# Changing an antibody Fv against a Chloroflexota virulence factor domain-containing protein

Target sequence, possibly a single domain of this protein: MTKVQIISWRDIPVQVRVKNGRFRQSQKLSSRFQQTVYRAAYRDKAIYGDAYREEWTLSKWQGREGEGGDVLTAVSAELEAAYNDERLDQLARNKGYEPHDN

Starting Fv, heavy and light variable domains: VH: EVQLEQSGAELMKPGASVKISCKATGYLSKLKSFEWIKQRPGHSLEWIGEINSKTQLVYYNEKVKGKVTFTADASSNTAYMQLSSLTSEDSAVYYCARVLNGVLYWGQGTTLTVSS VL: DIELTQSPATLSVTPGDSVSLSCRASQSVDTLLHWYQQKSHESPRLLIKYASTLVSGIPSRFSGSGSGTDFTLSINSVETEDFGVYFCQQNMGGSFTFGGGTKLDIK

The predicted pose of the binder on its target:
């Protein structure tokens, strides 16, 4: 069983990691995700303080059936599809947070 | 009081590899990102990149791609920079630094000399 | 990357002179521009943060101004301990770049 972890800045994913036994691999999402992080950090003035470097988070490792490389590709594609440009724009405008229960 | 302590000077031959360490203590030990900066003699400072010891996320400046590898040990608050396939162009002072309140706080530097 | 261009490359002055050092960014860095002094064999020393904020413990003869792309470090009545190299540094967008430096020499 492959384990999957997502690296994010606040609610914006940027990288997927997989592990399966000794197999370890990671993949950065497309550049529009990191660009969204920059936009959100600038809007929140996080780049003036410590928040930009200190608010990176790790998801829990979660199991997924399949080979490590195939799982990495599949999860990455799912995130690309789930985070369309409109959703990323909303994240950037909301300082990197989903517009949700506060 | 030294809050970023780097390993000592290194004299290396071309083609070798070297690993430079940087340990954070005091208030700086609570931060998660380490920055690395290169300064060749008579040249300005050049940011090499960074590592987040919490996430292990690395960034390398494109100019040093393939030359450097960052690692970090969060339990000892220590970051490492390995330089490979050394040439005379790698002779420099290498600084580690951390960002606190948006500005850099610097280690004492590690001098690397690569000579035949 | 955002390029920082410092001028002049070298200033030769007599103690007591007042000087201005220039740093120009290739694109706006807002106020995310910092000034450092570096003496031989030493780590850089922060003088001015966020374009104009004097760091605690730095003599008041140092000042900074500017925003966007054009920034100035001023030293009113240079003292002998002020000789060395001065760098500007930006951190817009999470990356760092440094100017080429201005060397302040005694005449």
């Amino acid at each position: 069983m492959t384990k999957v972890q997502i690296i994010s800045w606040r609610d914006i994913p940027v990288q997927v990691r997989v592990k399966n036994g000794r197999f370890r691999q990671s993949q950065k999402l497309s550049s529009r995700f990191q660009q969204t992080v920059y936009r959100a950090a600038y809007r929140d003035k996080a780049i003036y303080g410590d928040a930009y470097r200190e608010e990176w988070t790790l998801s829990k490792w979660q199991g997924r059936e399949g080979e490590g490389g195939d799982v990495l590709t599949a999860v990455s594609a799912e995130l690309e599809a789930a985070y369309n440009d409109e959703r990323l724009d909303q994240l950037a405008r909301n300082k990197g947070y989903e517009p949700h229960d506060n | 009081e030294v809050q970023l302590e780097q390993s000592g000077a290194e004299l290396m031959k071309p083609g070798a590899s070297v690993k430079i360490s940087c340990k954070a203590t005091g208030y700086l030990s609570k931060l998660k990102s380490f920055e690395w900066i290169k300064q060749r003699p008579g040249h300005s400072l050049e940011w090499i990149g960074e590592i987040n010891s919490k996430t292990q996320l690395v960034y390398y400046n494109e100019k040093v791609k393939g030359k450097v590898t960052f690692t970090a040990d969060a339990s000892s608050n220590t970051a490492y920079m390995q330089l490979s396939s050394l040439t005379s162009e790698d002779s420099a002072v290498y600084y580690c630094a951390r960002v606190l309140n948006g500005v850099l706080y610097w280690g004492q530097g590690t001098t690397l000399t690569v000579s035949s | 990357d955002i390029e920082l261009t410092q001028s002049p490359a070298t200033l030769s002055v007599t103690p007591g002179d007042s000087v201005s050092l220039s740093c120009r960014a290739s694109q706006s860095v807002d106020t995310l521009l910092h000034w450092y002094q570096q003496k031989s064999h030493e780590s850089p020393r922060l003088l001015i943060k966020y374009a104009s904020t004097l760091v605690s413990g730095i003599p008041s003869r140092f000042s900074g101004s500017g925003s966007g792309t054009d920034f100035t470090l001023s030293i009113n009545s240079v003292e002998t301990e002020d000789f060395g190299v001065y760098f500007c540094q930006q951190n817009m967008g999470g990356s760092f770049t440094f100017g080429g430096g201005t060397k302040l020499d005694i005449k």

The site on the target combines helical residues, including Y38, Y42, I47, Y48, D50, R53 and E54, with strand residues such as I7, Q15, R17, K28 and W56 to L58. Numbering runs sequentially along each chain and follows no antibody scheme. All structures and binding effects here are computed rather than measured, and they could be mistaken.

Each design is compared with the template, the best design so far, which is initially the starting Fv.

## Heavy L57W

What does heavy L57W do in CDR-H2? It is predicted to be very damaging. Leucine packs against target W56, whereas the tryptophan version has no reliable pose. The bulky indole may not fit here.

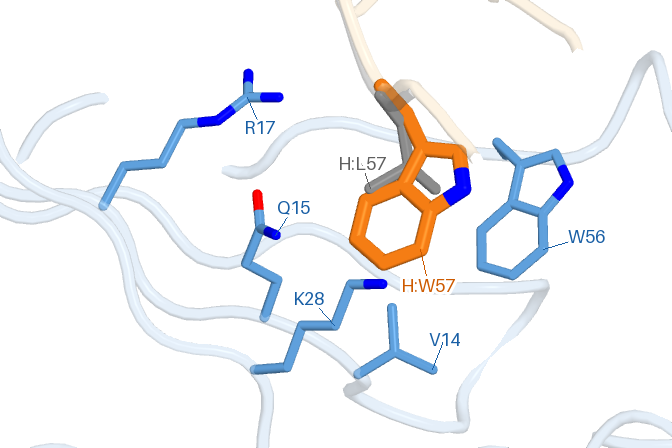
Heavy L57W overlaid on the template's pose near target Q15, R17 and W56, with the old side chain gray, the new one orange and target residues blue. Throughout, dashed lines are the polar contacts of just the one model drawn; the text counts only contacts that most of the models share.

## Heavy G102E + light Y50P

How does the Fv take heavy G102E + light Y50P? The pair is predicted to weaken binding severely. In the template, the heavy G102 backbone hydrogen-bonds to target D50, and light Y50 to the backbone of target Y48. The new complex cannot be placed with confidence. Glutamate might repel that aspartate, and proline might distort CDR-L2.

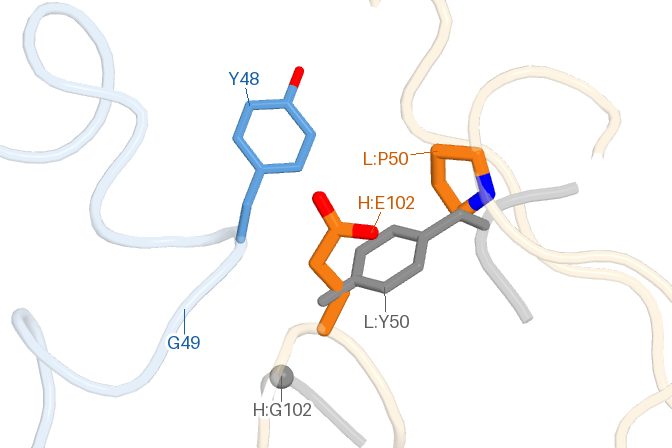
Heavy G102E + light Y50P, with target Y48 and G49.

## Heavy V58M

Does heavy V58M matter? It is predicted to be harmless, with no gain. This CDR-H2 valine only grazes target K28, and methionine finds no lasting partner. Elsewhere, light D30 gains a hydrogen bond to target Y42, but the template stays.

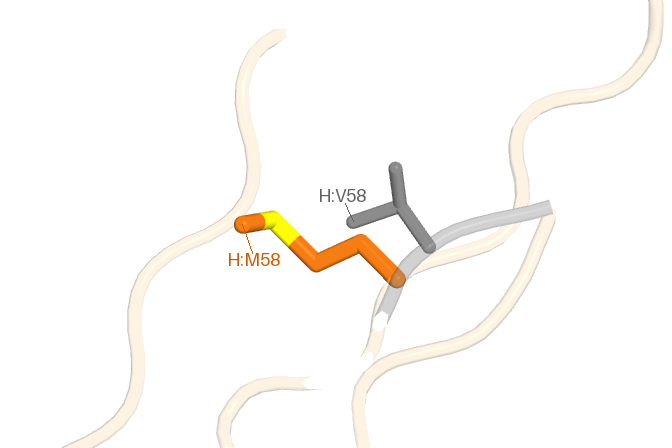
Heavy V58M, with no target residue near enough to draw.

## Heavy S33D

What follows from heavy S33D in CDR-H1? The design underperforms badly in silico. Serine packs against target R53, and aspartate leaves the pose uncertain. An acid beside arginine looks attractive, but heavy E35 and E50 already form salt bridges with it, and target E54 is close. More negative charge may be unwelcome.

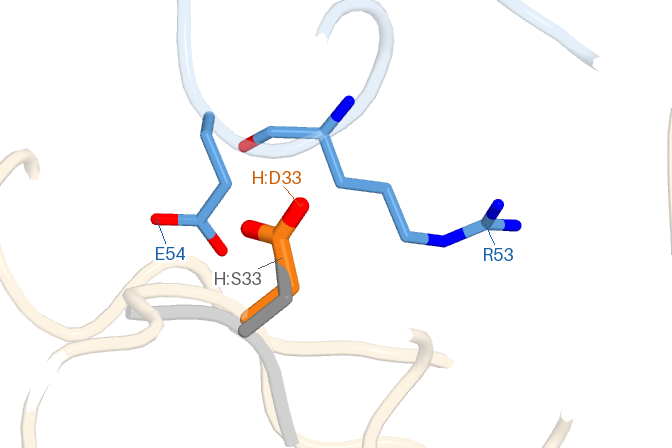
Heavy S33D overlaid on the template's pose, beside target R53 and E54.

## Light T31K + Y50G

What is the effect of light T31K + Y50G? The pair is predicted to be tolerated, leaving the template in place. Light T31 brushes target Y48, and light Y50 hydrogen-bonds to its backbone; neither replacement holds a contact. Heavy K32 gains a salt bridge with target E54. The tyrosine's bond seems dispensable, at least in this combination.

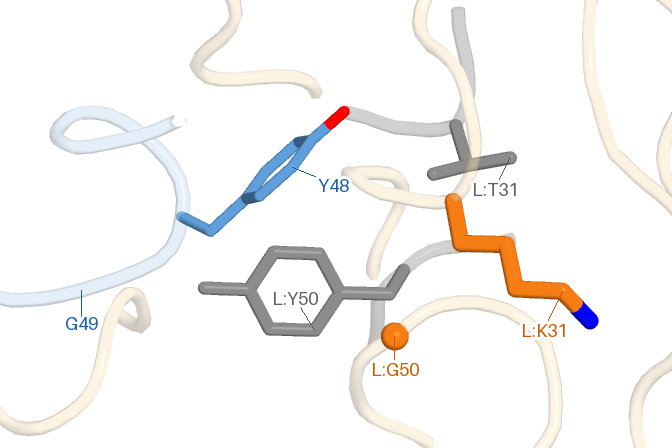
Light T31K + Y50G, with target Y48 and G49.

## Heavy L31T + S33A + G102M + light G93L

Where do heavy L31T + S33A + G102M + light G93L lead? They are predicted to destabilize the complex greatly, and no dependable pose emerges. The original heavy residues meet target E54, R53 and D50 respectively, while light G93 just reaches target Y38, I47 and Y52. Losing the serine hydroxyl or enlarging a glycine could matter, but the causes cannot be separated.

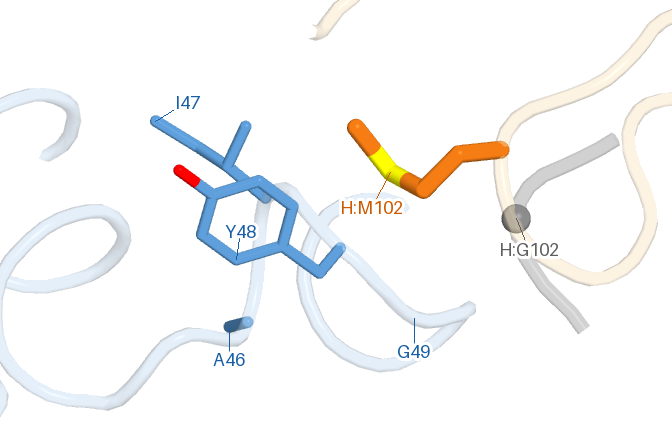
Heavy G102M, with target A46, I47, Y48 and G49.

## Heavy L57I

How does heavy L57I compare? It is predicted to be very harmful. Leucine's packing on target W56 gives way to an unresolved pose. Isoleucine is the same size but branches nearer the backbone. Taken with the tryptophan result, this suggests that the position needs leucine's shape as well as its hydrophobicity.

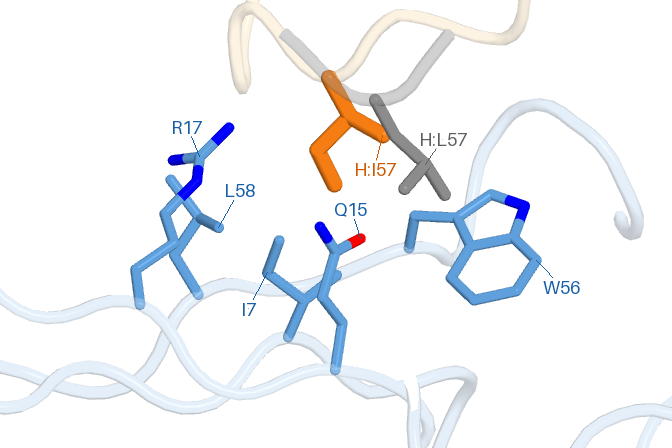
Heavy L57I, with target I7, Q15, R17, W56 and L58.

## Heavy L100V + G102D + light L32T + G93A

What comes of heavy L100V + G102D + light L32T + G93A? The design underperforms in silico and lacks a trustworthy pose. In the template, both heavy positions meet target D50, light L32 packs on target I47 and Y48, and light G93 makes only glancing contact. Aspartate may repel target D50, while threonine offers less nonpolar surface than leucine; neither explanation is isolated.

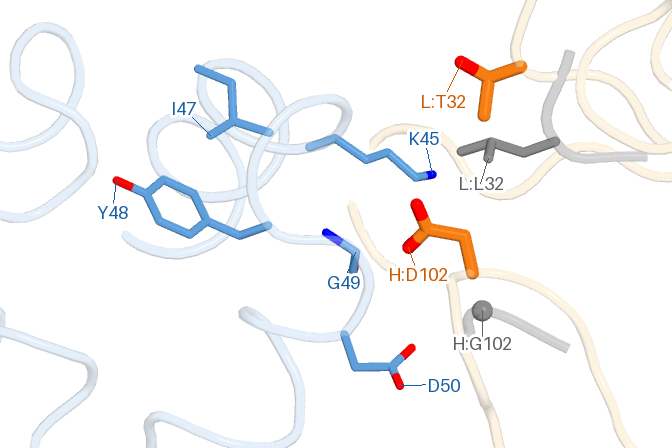
Heavy G102D + light L32T, with target I47, Y48, G49 and D50.

## Heavy S33G + V99E + light T31Y + F96L

How do heavy S33G + V99E + light T31Y + F96L fare? Together they are predicted to be highly damaging, with no credible pose. Heavy S33, heavy V99 and light F96 all pack on target R53, whereas light T31 is peripheral. Shrinking side chains and adding an acid plausibly dismantles the pocket around that arginine.

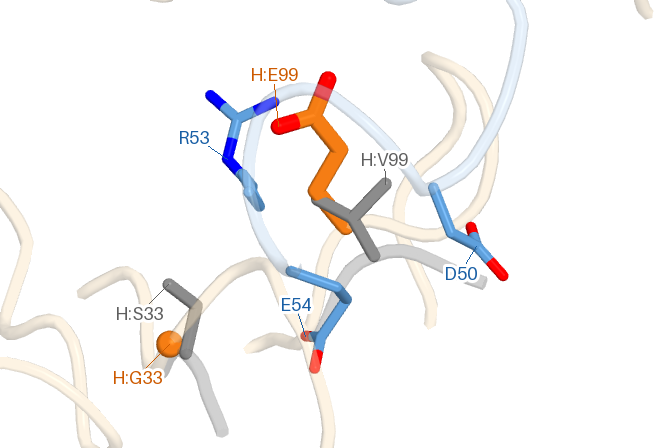
Heavy V99E + S33G overlaid on the template's pose, with target D50, R53 and E54.

## Heavy K32D + light G94W

What happens with heavy K32D + light G94W? Predicted binding weakens sharply. Heavy K32 packs on target E54 and bonds to it through the backbone, while the light G94 backbone bonds to target R53. The replacements yield no settled pose. Repulsion from the glutamate and crowding by tryptophan are both possible.

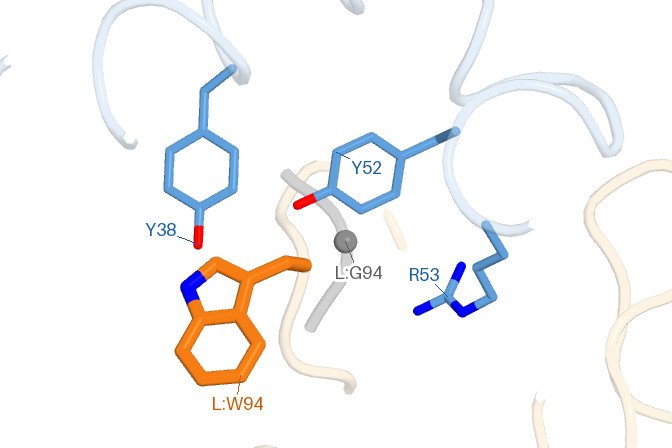
Light G94W overlaid on the template's pose, with target Y38, Y52 and R53.

## Heavy S33T

What difference does heavy S33T make? It is predicted to be tolerated, without displacing the template. Threonine keeps serine's packing on target R53 and adds a hydrogen bond to that residue's backbone. A small, neutral hydroxyl side chain seems to suit the position, although alanine and glycine appear only alongside other changes.

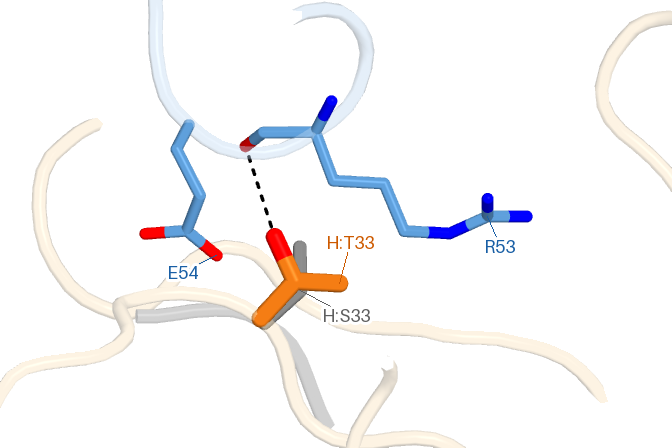
Heavy S33T beside target R53 and E54.

## Heavy T55V + light G93K

What do heavy T55V + light G93K bring? They are predicted to strengthen binding greatly, and this design becomes the template. Valine keeps threonine's backbone bond to target R17 and its packing on target W56 and L58, while also reaching target I7 and T57. Swapping a hydroxyl for a methyl probably suits this largely nonpolar patch.

In CDR-L3, lysine turns glycine's faint contact with target Y38 into packing and a backbone hydrogen bond. Bonds also appear from heavy S33 to target E54, heavy Q56 to target R17, and light D30 to target Y42. The credit belongs to the pair.

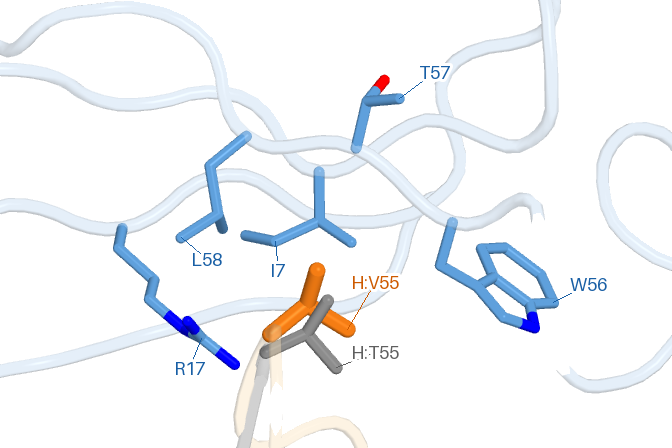
Heavy T55V, with target I7, R17, W56, T57 and L58.

## Heavy L100Y

What about heavy L100Y in CDR-H3? It is predicted to be helpful and is carried into the template. Like leucine, tyrosine scarcely meets target D50. Elsewhere, heavy L57 gains packing on target Q15, and heavy S33 loses its packing on target R53. These contacts do not readily explain the gain.

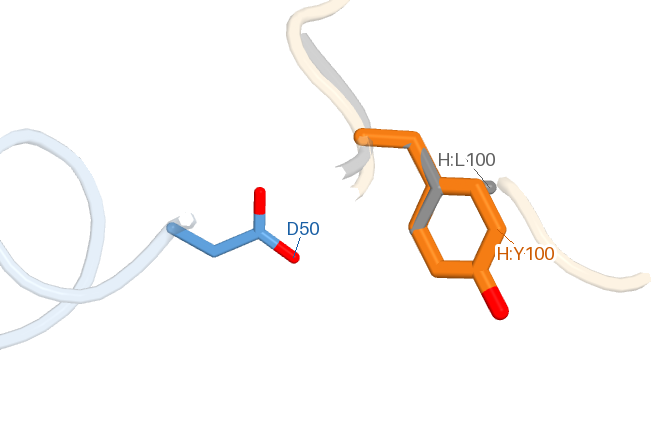
Heavy L100Y near target D50.

## Heavy K30S + Q56G

Do heavy K30S + Q56G shift the outcome? They are predicted to be harmless but no better, so neither is kept. Heavy position 30 has no persistent contact either way. Glycine loses glutamine's backbone bond to target R17, perhaps offset by heavy L57 packing on target V14 and light M92 bonding to target Y38.

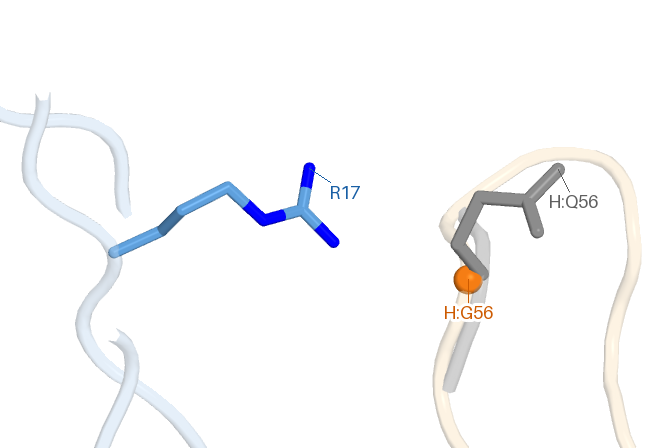
Heavy Q56G beside target R17.

## Heavy L31K + V55T + Q56N + light K93W

What results from heavy L31K + V55T + Q56N + light K93W? The set is predicted to be harmful. Heavy K31 trades leucine's packing on target E54 for a salt bridge with target D50, and light W93 extends packing from target Y38 to Y42 and I47.

However, heavy T55 retains only target L58 among valine's partners, heavy N56 loses the bond to target R17, and heavy N52 releases target R53 and W56. A loosened CDR-H2 probably outweighs the new contacts.

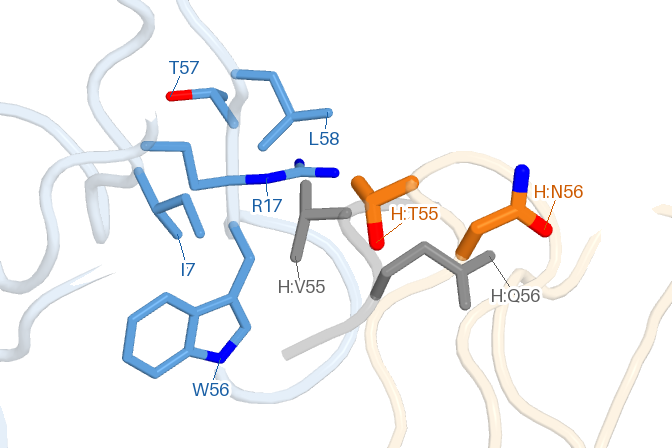
Heavy V55T + Q56N, with target I7, R17, W56, T57 and L58.

## Heavy V55I + light F96W

How does the template respond to heavy V55I + light F96W? The pair is predicted to destabilize the complex markedly. Isoleucine keeps target R17, W56 and L58 but loses I7 and T57. Tryptophan packs on target R53, as phenylalanine does. Heavy L31 and S33 lose contacts with target E54, and heavy N52 with target W56. Either larger side chain could be nudging the partners apart.

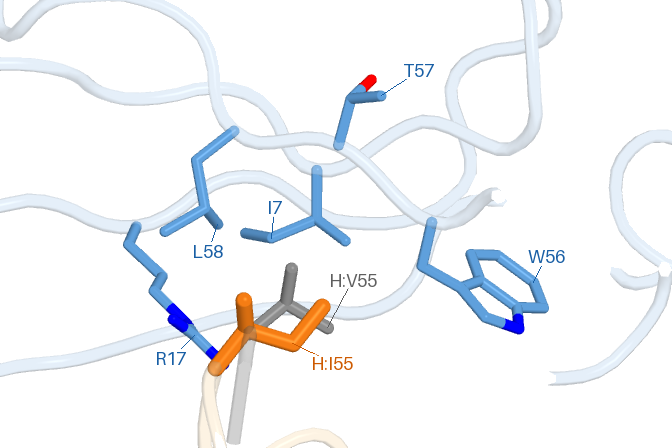
Heavy V55I, with target I7, R17, W56, T57 and L58.

## Heavy S29A + L31K + V58T + Y59F

What do heavy S29A + L31K + V58T + Y59F change? The design outperforms the template in silico and replaces it. Heavy position 29 stays out of steady contact. Heavy K31 keeps leucine's packing on target E54 and adds packing and a salt bridge with target D50, a natural match for this acidic patch. That bridge also appears in the weaker design with heavy V55T, so it guarantees nothing alone.

Heavy T58 preserves valine's backbone bond to target K28. Heavy F59 gives up tyrosine's hydrogen bond to target Q34 and its packing on K28, and now packs on target Q34 and W56. No single change can claim the gain.

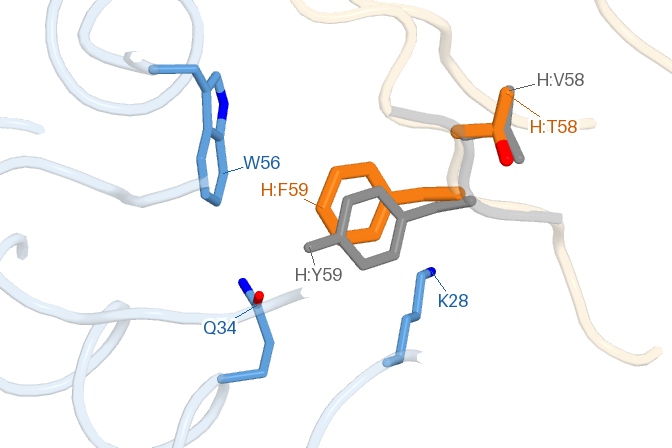
Heavy Y59F + V58T, with target K28, Q34 and W56.

## What this target wants from a binder

The best design carries heavy S29A + L31K + T55V + V58T + Y59F + L100Y + light G93K. It far outperforms the starting Fv in silico, and its interface is modelled with confidence.

Final sequence: VH: EVQLEQSGAELMKPGASVKISCKATGYLAKKKSFEWIKQRPGHSLEWIGEINSKVQLTFYNEKVKGKVTFTADASSNTAYMQLSSLTSEDSAVYYCARVYNGVLYWGQGTTLTVSS VL: DIELTQSPATLSVTPGDSVSLSCRASQSVDTLLHWYQQKSHESPRLLIKYASTLVSGIPSRFSGSGSGTDFTLSINSVETEDFGVYFCQQNMKGSFTFGGGTKLDIK

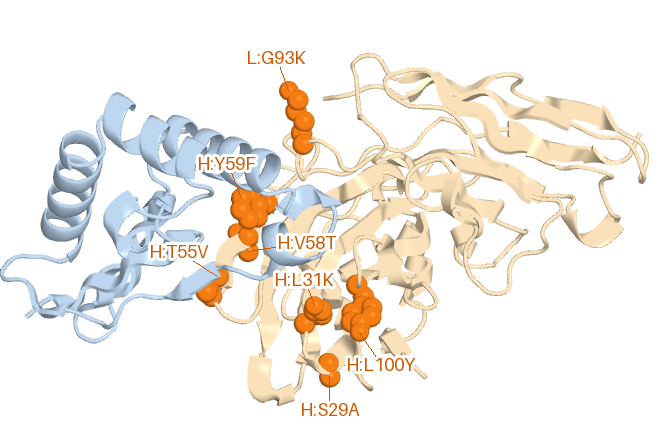
The whole final complex, with the target pale blue, the binder pale orange and side chains that differ from the start as orange spheres.

The predictions favor enclosing target R53 with the acids heavy E35 and E50, the nonpolar heavy V99 and light F96, and the backbone of light G94. Nearby, heavy position 33 suits serine or threonine. Target D50 and E54 are met by lysine at heavy 31 and by backbone bonds from heavy K32, N101 and G102.

On the strands around target W56, the predictions favor closely fitting nonpolar side chains: valine at heavy 55, leucine at 57 and, less certainly, phenylalanine at 59. Light L32, M92 and K93 cover target I47, Y48, Y42 and Y38. Tyrosine is preferred to leucine at heavy 100, for unclear reasons.

The predictions argue against aspartate at heavy 33 and isoleucine or tryptophan at heavy 57. On evidence from combined changes only, they also discourage replacing heavy G102 or V55, adding acids near target D50 and E54, and reshaping the pocket around target R53.